The target is a carrier domain-containing protein from Acidithiobacillus ferrivorans.

Target sequence: MSIPEDLRTTVLTSVANFLGGNPAAIKPESNLEEDLQLDSTDIVDIFVDLEKKLKISLTGVKFADLKTVNGLIEAVAARMPELLA

Starting antibody Fv, with the heavy and light chains each numbered sequentially: VH: QVQLVQSGAEVKETGESLNISCKVSGNSSTYNFISWVRQMPGNGLEWMGRIYLEDSETNYRPSFQGHVTISADKSTSTAYLQWRSLKASDTAMYYCARSRRRGKESYGPFLPFDIWGQGTMVTVSS VL: EIVMTQSPLTLPVTPGAPASISCRSSQSLLEYLELAFLDWYLQKPGQSPQLLIYLQSIRFSGVPDRFSGSGSGTDFTLKISRVEAEDVGVYYCMQRDRIYDFGQGTRLEIK

A model of the two together, with the target as the first chain:
């Protein structure tokens, strides 16, 4: 499955805005906790923001499966209706 | 190190007004919500309402709406809980509790209370 | 508003023994990422409450690993694998969907 670049940009921008930083400084392979120092409350907060921006439900996504920014992007992509075939 | 410092104990009579405070002291790189939590003698904890210090947006438990006023002074990082007319049933310990956000503009769900004030005992005699 | 019902209300425990506290909600709690918006707080004698567990199962910074939280839907549990004297106090669960609702508390005692 190919993940659209505008979806990747949306997720990266949401993470960057949450951190008060530049989206370009966040690499997709960055570890959410170790590299970006996001705790569980922060990550849930980002997910709620993405739900609202993308008008999707992230119900059923497991926190334990999220390690990196790519993991977050893939979790979001898996819930986008147009990406489910 | 962030701390919540509450104003001192109060002894009041029924019908008097009261304003108690909760100051966020220390360096904070986060945006803070302050909640007020009541603990009546011998009883559990009861959330009364909260305020976002950034813009003074408030949320009340419906049973406290109209009975107390929650306000804040952003310049001093201080939240207030105010009664216009105290009742004997207002005798309780009042805690303030902080919830933090790193993002300023998020609509996020309600957050846990990671820091609590020392409590303000309010005694109201008839 | 959601009614949070704890049991037992008083829990006497022998030092070193495990303890288990139940919290039941009147309706299913808000969740994201399969984490329910349920916290656990401890109020030690004469002290302010302190956060132990948030989002159902995540230990707050500095909380010993003998504390664990679990559950889903309407049924949640706080477990202490080996109770120590410093664990004495009243334990509260709390749900947080647009309002904060505490359970009535469970007083843990050393017998």
């Amino acid at each position: 499955m190919s993940i659209p670049e505008d979806l990747r940009t949306t997720v990266l921008t949401s993470v960057a805005n949450f951190l008060g930083g530049n989206p370009a400084a966040i690499k997709p392979e960055s570890n959410l906790e170790e590299d970006l120092q996001l705790d569980s409350t922060d990550i849930v907060d980002i997910f709620v923001d993405l739900e609202k921006k993308l008008k999707i439900s992230l119900t059923g996504v497991k926190f334990a499966d999220l390690k990196t920014v790519n993991g977050l992007i893939e979790a979001v992509a898996a819930r986008m209706p147009e990406l489910l075939a | 190190q962030v701390q919540l410092v509450q104003s001192g104990a109060e002894v009041k009579e029924t019908g008097e007004s009261l304003n108690i405070s909760c100051k966020v002291s220390g360096n904070s790189s986060t945006y803070n919500f302050i909640s007020w939590v009541r603990q009546m003698p011998g009883n559990g904890l009861e959330w009364m309402g909260r305020i976002y210090l950034e813009d003074s947006e408030t949320n009340y438990r419906p049973s406290f709406q109209g009975h107390v006023t929650i306000s804040a002074d952003k310049s001093t990082s201080t939240a207030y809980l105010q009664w216009r007319s105290l009742k004997a049933s207002d005798t309780a310990m009042y805690y303030c509790a902080r919830s933090r956000r790193r993002g300023k503009e998020s609509y996020g769900p309600f957050l846990p209370f990671d820091i609590w004030g020392q409590g303000t005992m309010v005694t109201v005699s008839s | 508003e959601i009614v949070m019902t704890q049991s037992p209300l008083t829990l006497p425990v022998t030092p070193g023994a495990p303890a288990s506290i139940s919290c039941r909600s009147s309706q299913s709690l808000l969740e994201y990422l399969e984490l329910a918006f349920l916290d656990w707080y401890l109020q030690k004698p004469g002290q302010s409450p302190q956060l132990l567990i948030y989002l159902q199962s995540i230990r707050f910074s500095g909380v010993p690993d003998r504390f664990s939280g679990s559950g889903s839907g309407t049924d949640f549990t706080l477990k202490i694998s080996r109770v120590e004297a410093e664990d004495v106090g009243v334990y509260y669960c709390m749900q947080r969907d647009r309002i904060y609702d505490f359970g009535q508390g469970t007083r843990l005692e050393i017998k």

All structures and binding effects described here come from computation, and none has been measured in a laboratory.

The first trial pairs heavy Gly103Val, in CDR-H3, with the framework swap light Tyr54Leu, and is predicted to bind worse than the starting design. Neither version settles reliably on the target, so contacts cannot explain the difference. The starting design remains the reference, the best design so far, on which the next trial is built.

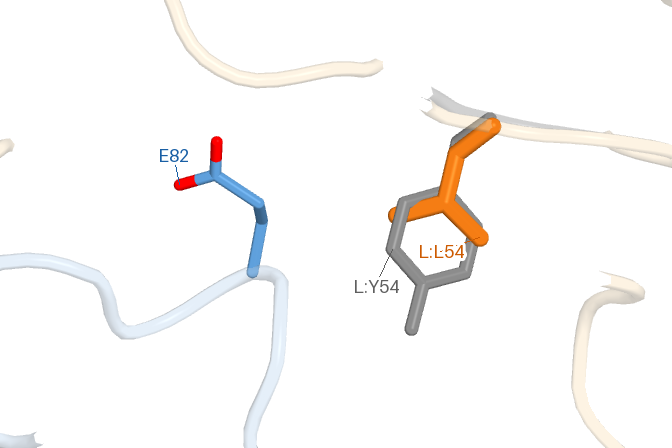
Light Tyr54Leu near target Glu82, with the old binder laid onto the new pose, the old side chain in gray, the new one in orange and target residues in blue. These views use one predicted model apiece and draw its polar contacts as dashes; the text goes by what most predictions agree on, which may be fewer bonds.

With heavy Gly103Phe and, in CDR-L1, light Tyr32Trp, computed binding goes down. Both swaps add aromatic bulk, but the model still finds no dependable placement, and both are dropped.

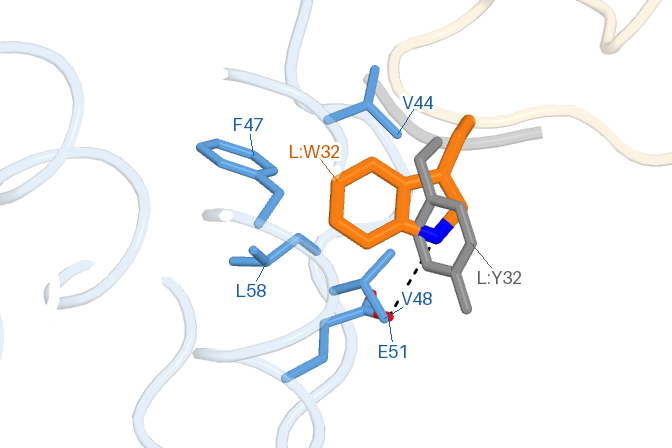
Light Tyr32Trp with target Val44, Phe47, Val48 and Glu51.

Light Leu33Thr, alone, is predicted to weaken binding. It makes this CDR-L1 side chain shorter and more polar, though with the pose uncertain, no particular contact can be blamed. Leucine stays.

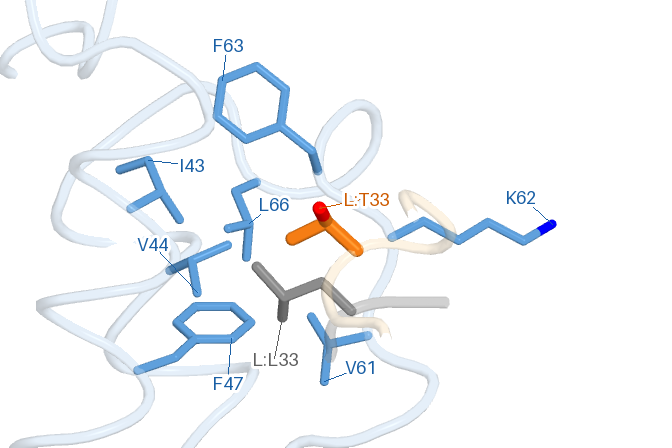
Light Leu33Thr with target Val44, Phe47, Phe63 and Leu66.

Heavy Gly108Pro together with light Glu34Leu is a predicted loss. One stiffens CDR-H3 and the other removes a charge from CDR-L1, but the binder's position remains unresolved and the reference is unchanged.

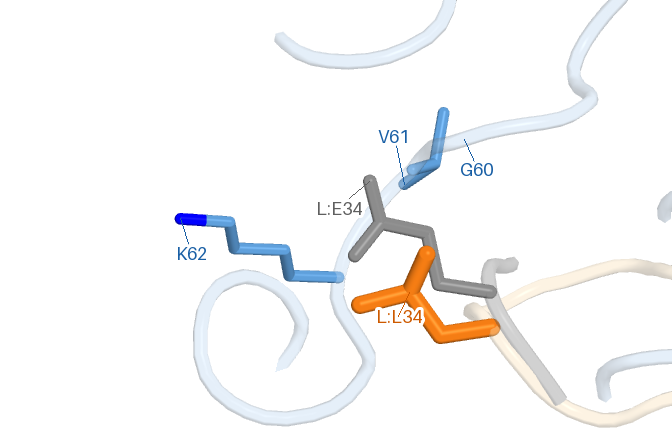
Light Glu34Leu with target Gly60, Val61 and Lys62.

The next trial combines heavy Pro109Tyr, light Tyr32Arg and light Glu34Asp, and it is predicted to bind better. A well-defined pose now appears. Heavy Tyr109 rests against target Val48, while light Arg32 lies along target Phe47, Val48 and Glu51 and forms a salt bridge with the glutamate. Light Asp34 only grazes target Val61 and Lys62. Arginine plausibly suits its spot because its long stem covers nonpolar surface while its tip meets an acid. The three swaps share the credit and all enter the reference.

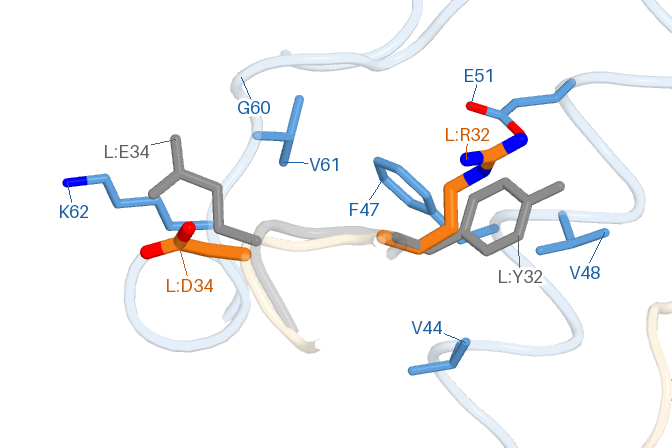
Light Tyr32Arg and Glu34Asp with target Phe47, Val48, Glu51, Val61 and Lys62.

Heavy Arg101Thr with light Phe37Met is expected to hurt badly. In the reference, heavy Arg101 leans on target Phe18 and forms salt bridges with target Asp45 and Asp49, and light Phe37 covers target Val44. Threonine has neither the charge nor the reach of arginine, and methionine lacks the flat ring. The pose becomes uncertain, either swap could be responsible, and neither is kept.

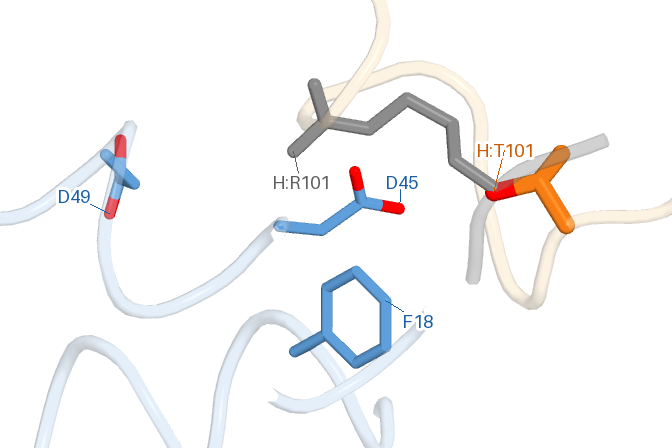
Heavy Arg101Thr with target Phe18, Asp45 and Asp49.

Heavy Gly103Val and heavy Lys104Pro together bring a predicted gain. Glycine only brushed target Asn17 and Phe18, whereas valine sits against both. Position 104 makes no lasting contact as either residue, so any benefit from proline may lie in stiffening the loop. Elsewhere, heavy Arg101 leaves target Phe18 and light Ile58 reaches target Ser40. Both swaps join the reference.

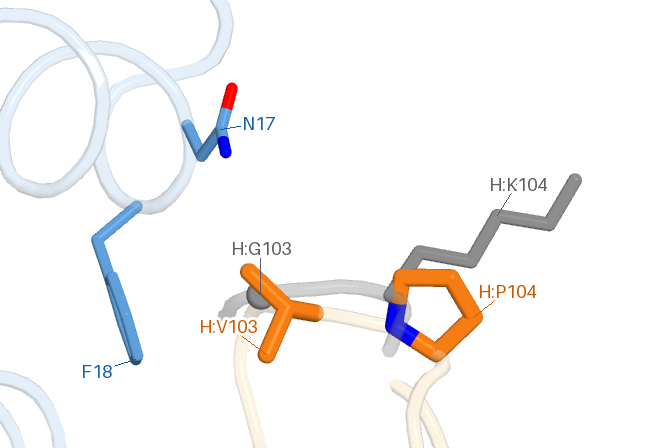
Heavy Gly103Val and Lys104Pro with target Asn17 and Phe18.

Light Leu33Asn sends computed binding sharply down. The leucine nestles among target Val44, Phe47, Val61, Lys62, Phe63 and Leu66, and its backbone hydrogen-bonds to that of target Phe63. With asparagine, the model can no longer place the binder reliably. A polar amide is probably a poor match for this largely hydrophobic pocket, consistent with the earlier threonine result. Leucine is retained.

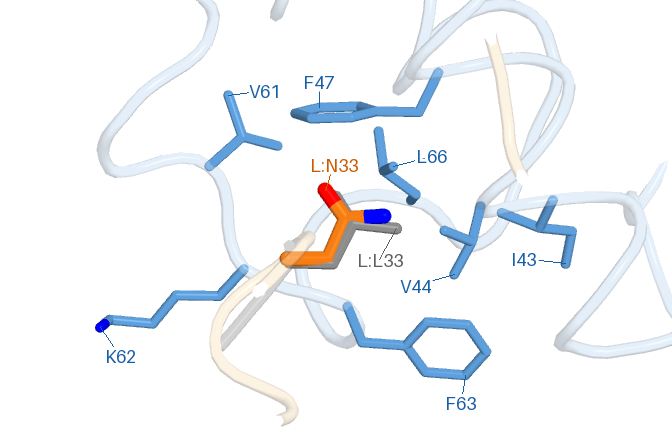
Light Leu33Asn, laid onto the earlier design's pose, with target Val44, Phe47, Phe63 and Leu66.

Heavy Arg101His is predicted to bind far worse. Arginine forms a salt bridge with target Asp45, and histidine, shorter and mostly uncharged at neutral pH, leaves the pose undefined. This single swap suggests that the position needs a long, positive side chain, so arginine stays.

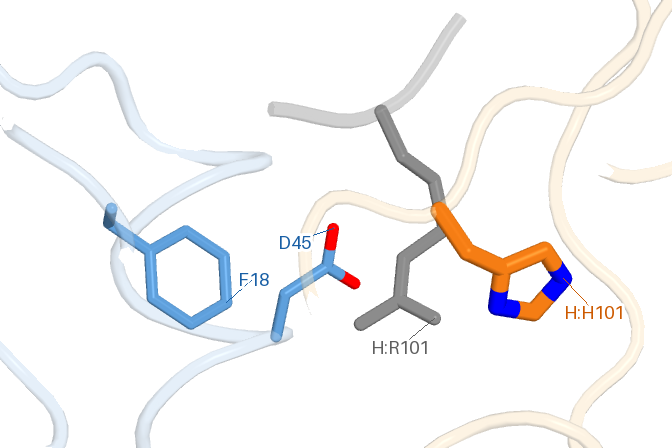
Heavy Arg101His with target Phe18 and Asp45.

Heavy Tyr109Phe leaves predicted binding about the same. The tyrosine hydrogen-bonds to target Asp45 and lies against that residue and target Val48. Phenylalanine holds no steady contact, while light Leu55 picks up target Val44. Either the hydrogen bond is worth little or the new contact offsets it. The reference keeps tyrosine.

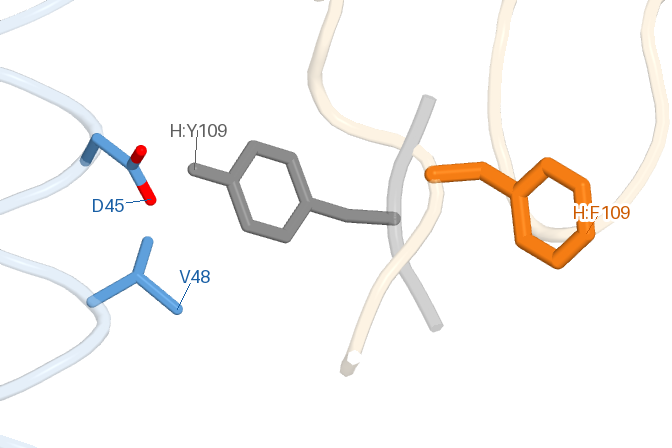
Heavy Tyr109Phe with target Asp45 and Val48.

Light Tyr54Leu, now on its own, is predicted to strengthen binding greatly. The tyrosine pressed against target Ser40 and Thr41, which leucine only skims. Meanwhile, heavy Tyr107 trades its contact with target Lys52 for target Asp45 and Val48. The smaller side chain may let CDR-H3 seat more snugly, and the swap is carried forward. Both swaps from the first trial are now in the reference, a reminder that a swap's value can depend on the design around it.

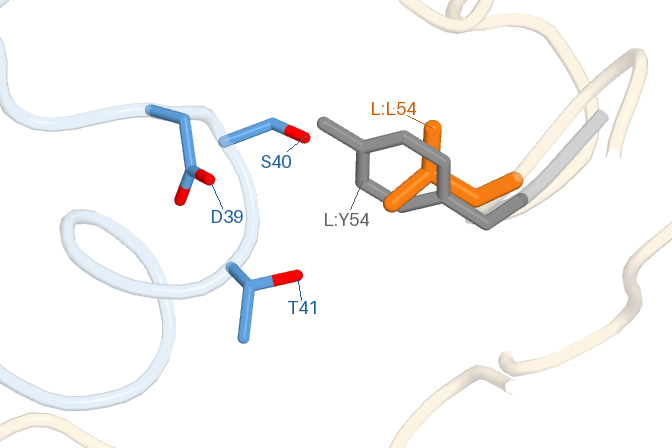
Light Tyr54Leu with target Asp39, Ser40 and Thr41.

For heavy Ser106Ile, heavy Leu111Lys and light Leu54Ile together, the result is a predicted loss. Heavy Ile106 meets target Phe18, where serine only grazed target Lys52. Heavy Lys111 turns the leucine's faint contacts into firm contact with target Thr41 and a salt bridge with target Asp45, and heavy Pro112 also reaches target Thr41. Light Ile54 sits much as leucine did. However, heavy Arg101 and Tyr107 both lose their hold on target Asp45. The lysine may simply displace better partners for that acid, and the set is discarded.

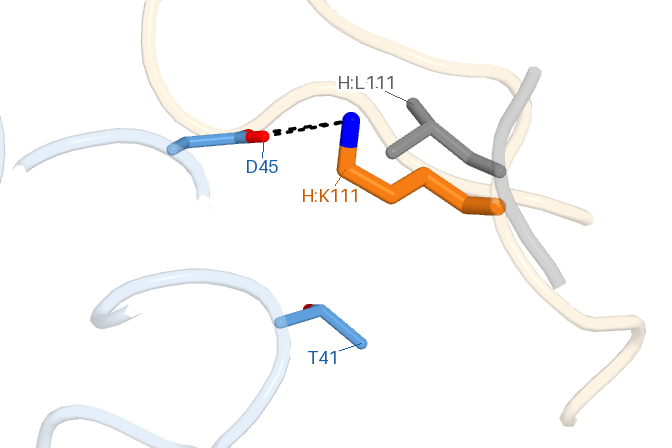
Heavy Leu111Lys with target Thr41 and Asp45.

Light Asp34Arg, Leu54Met and Leu55His are expected to hurt considerably. Light Arg34 settles against target Gly60 and Lys62, and light Met54 remains at the fringe of target Ser40 and Thr41. In CDR-L2, light His55 adds a hydrogen bond to target Ser40, which leucine only touched, and extends to target Thr41 and Val44. These gains seem to come at the expense of established contacts: light Leu33 loses target Val44, heavy Arg101 no longer lies against target Asp45, and heavy Tyr107 loses its hydrogen bond to target Asp49. None of the swaps is kept.

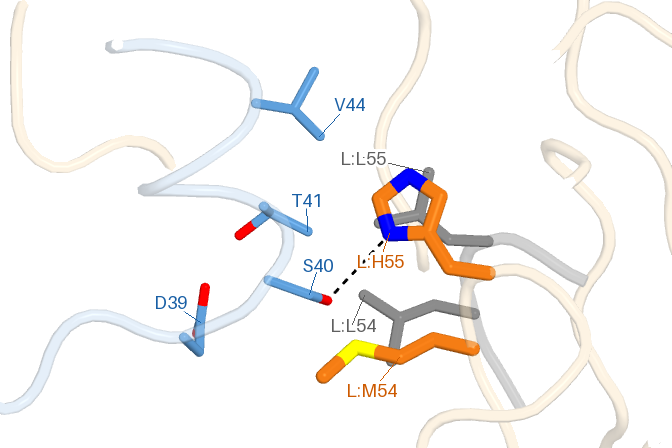
Light Leu55His and Leu54Met with target Ser40, Thr41 and Val44.

Computed binding falls steeply with heavy Glu57Asp, in CDR-H2, and heavy Ser106Pro. Position 57 has no steady contact before or after, and position 106 gives up only a glancing one with target Lys52. The cost appears indirect, as heavy Arg101 and Tyr107 lose close contact with target Asp45 and the tyrosine's hydrogen bond to target Asp49 breaks. Proline may distort the backbone next to that tyrosine, though this trial does not isolate it. The reference stands.

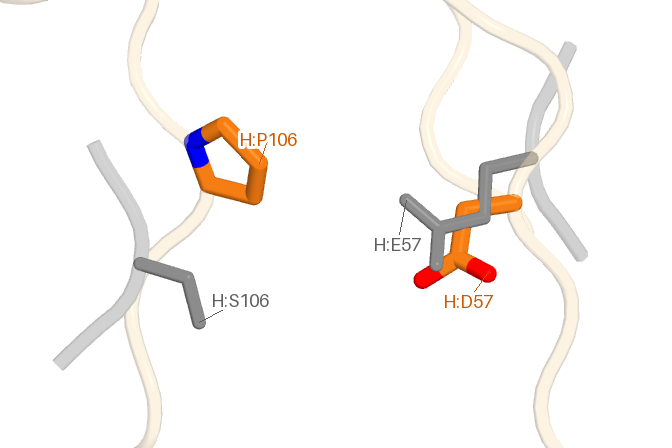
Heavy Ser106Pro and Glu57Asp, with no target residue close enough to draw.

Heavy Tyr109Ala, light Leu33Met and light Leu35Asp make for a large predicted loss. Heavy Ala109 gives up target Asp45 and Val48. Light Met33 keeps only target Phe47 from the leucine's pocket and loses the backbone hydrogen bond, and light Asp35 abandons target Phe63, a ring better suited to a nonpolar neighbor. The binder shifts, pulling heavy Tyr107 off target Asp45, Val48 and Asp49. Light Leu54 and Phe60 find new contacts, but heavy Asp114 ends up near the like-charged target Asp39. All three swaps are dropped.

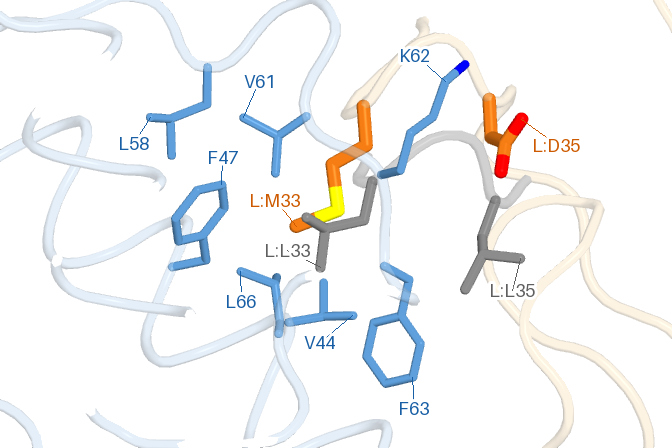
Light Leu33Met and Leu35Asp with target Val44, Phe47, Phe63 and Leu66.

A trial of heavy Ser106Asn, heavy Pro112Arg and light Leu33Asn is predicted to bind much worse. The two heavy positions had only faint contacts, with target Lys52 and Thr41 respectively, whereas light Leu33 filled the hydrophobic pocket. No reliable pose remains. Light Leu33Asn did this alone before, so little can be learned about the heavy swaps, and the reference holds.

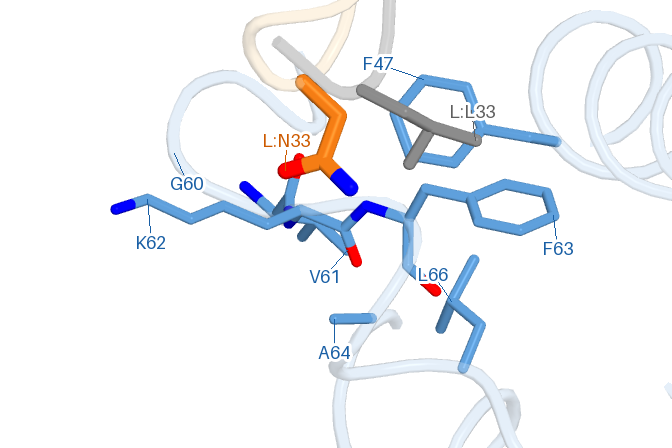
Light Leu33Asn, laid onto the earlier design's pose, with target Phe47, Val61, Phe63 and Leu66.

Heavy Tyr109Pro, light Arg32Tyr and light Asp34Gly are predicted to weaken binding markedly. The first two restore starting residues. Heavy Pro109 loses target Asp45 and Val48. Light Tyr32 touches target Val44, Val48 and Glu51 and hydrogen-bonds to the glutamate and the Val48 backbone, but it cannot form arginine's salt bridge. Light Gly34 exchanges faint contacts with target Val61 and Lys62 for one with target Thr59, and heavy Tyr107 slips off target Asp45 and Asp49. The added hydrogen bonds apparently do not cover these losses, and the swaps are not adopted.

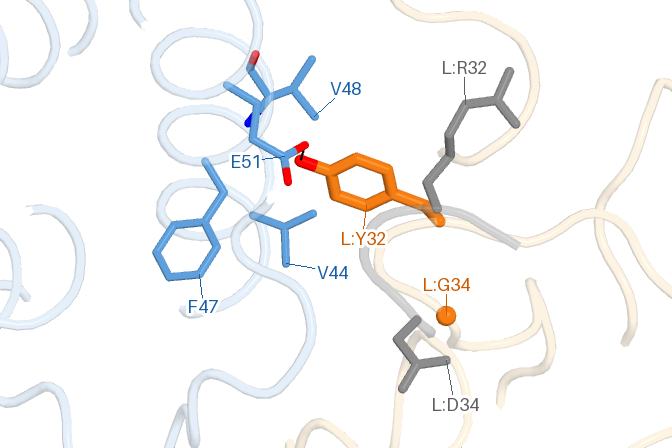
Light Arg32Tyr and Asp34Gly, with the old binder laid onto the new pose, beside target Val44, Phe47, Val48 and Glu51.

The best design overall carries heavy Gly103Val, Lys104Pro and Pro109Tyr with light Tyr32Arg, Glu34Asp and Tyr54Leu. It has a well-defined modelled interface and is predicted to bind far better than the starting design.

Final sequence: VH: QVQLVQSGAEVKETGESLNISCKVSGNSSTYNFISWVRQMPGNGLEWMGRIYLEDSETNYRPSFQGHVTISADKSTSTAYLQWRSLKASDTAMYYCARSRRRVPESYGYFLPFDIWGQGTMVTVSS VL: EIVMTQSPLTLPVTPGAPASISCRSSQSLLERLDLAFLDWYLQKPGQSPQLLILLQSIRFSGVPDRFSGSGSGTDFTLKISRVEAEDVGVYYCMQRDRIYDFGQGTRLEIK

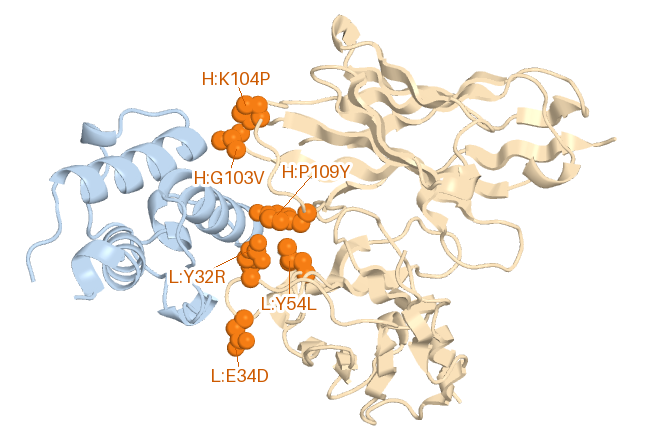
The whole final complex, with the target in pale blue, the binder in pale orange and side chains that differ from the start as orange spheres.

The predictions favor a binder that meets this target's acids with arginines and its hydrophobic patch with well-fitted nonpolar side chains. Heavy Arg101 pairs with target Asp45, and light Arg32 with target Glu51. Heavy Arg100 pairs with target Asp39 and Asp42, and heavy Arg102 with target Asp42, although neither was varied. Leucine is favored at light 33, in the pocket around target Phe47 and Phe63, flanked by light Leu35, Phe37 and Ile58. Heavy Val103 covers target Phe18, and heavy Tyr107 spans target Asp45, Val48 and Asp49. Heavy 109 accepts either tyrosine or phenylalanine, while light 54, beside target Ser40 and Thr41, does better with leucine than tyrosine once the pose is established.

The predictions argue against polar residues at light 33 and against a shorter, uncharged side chain at heavy 101. More tentatively, they disfavor a competing positive charge at heavy 111 and proline at heavy 106. New contacts are not expected to pay off when they pull heavy Arg101, heavy Tyr107 or light Leu33 out of place.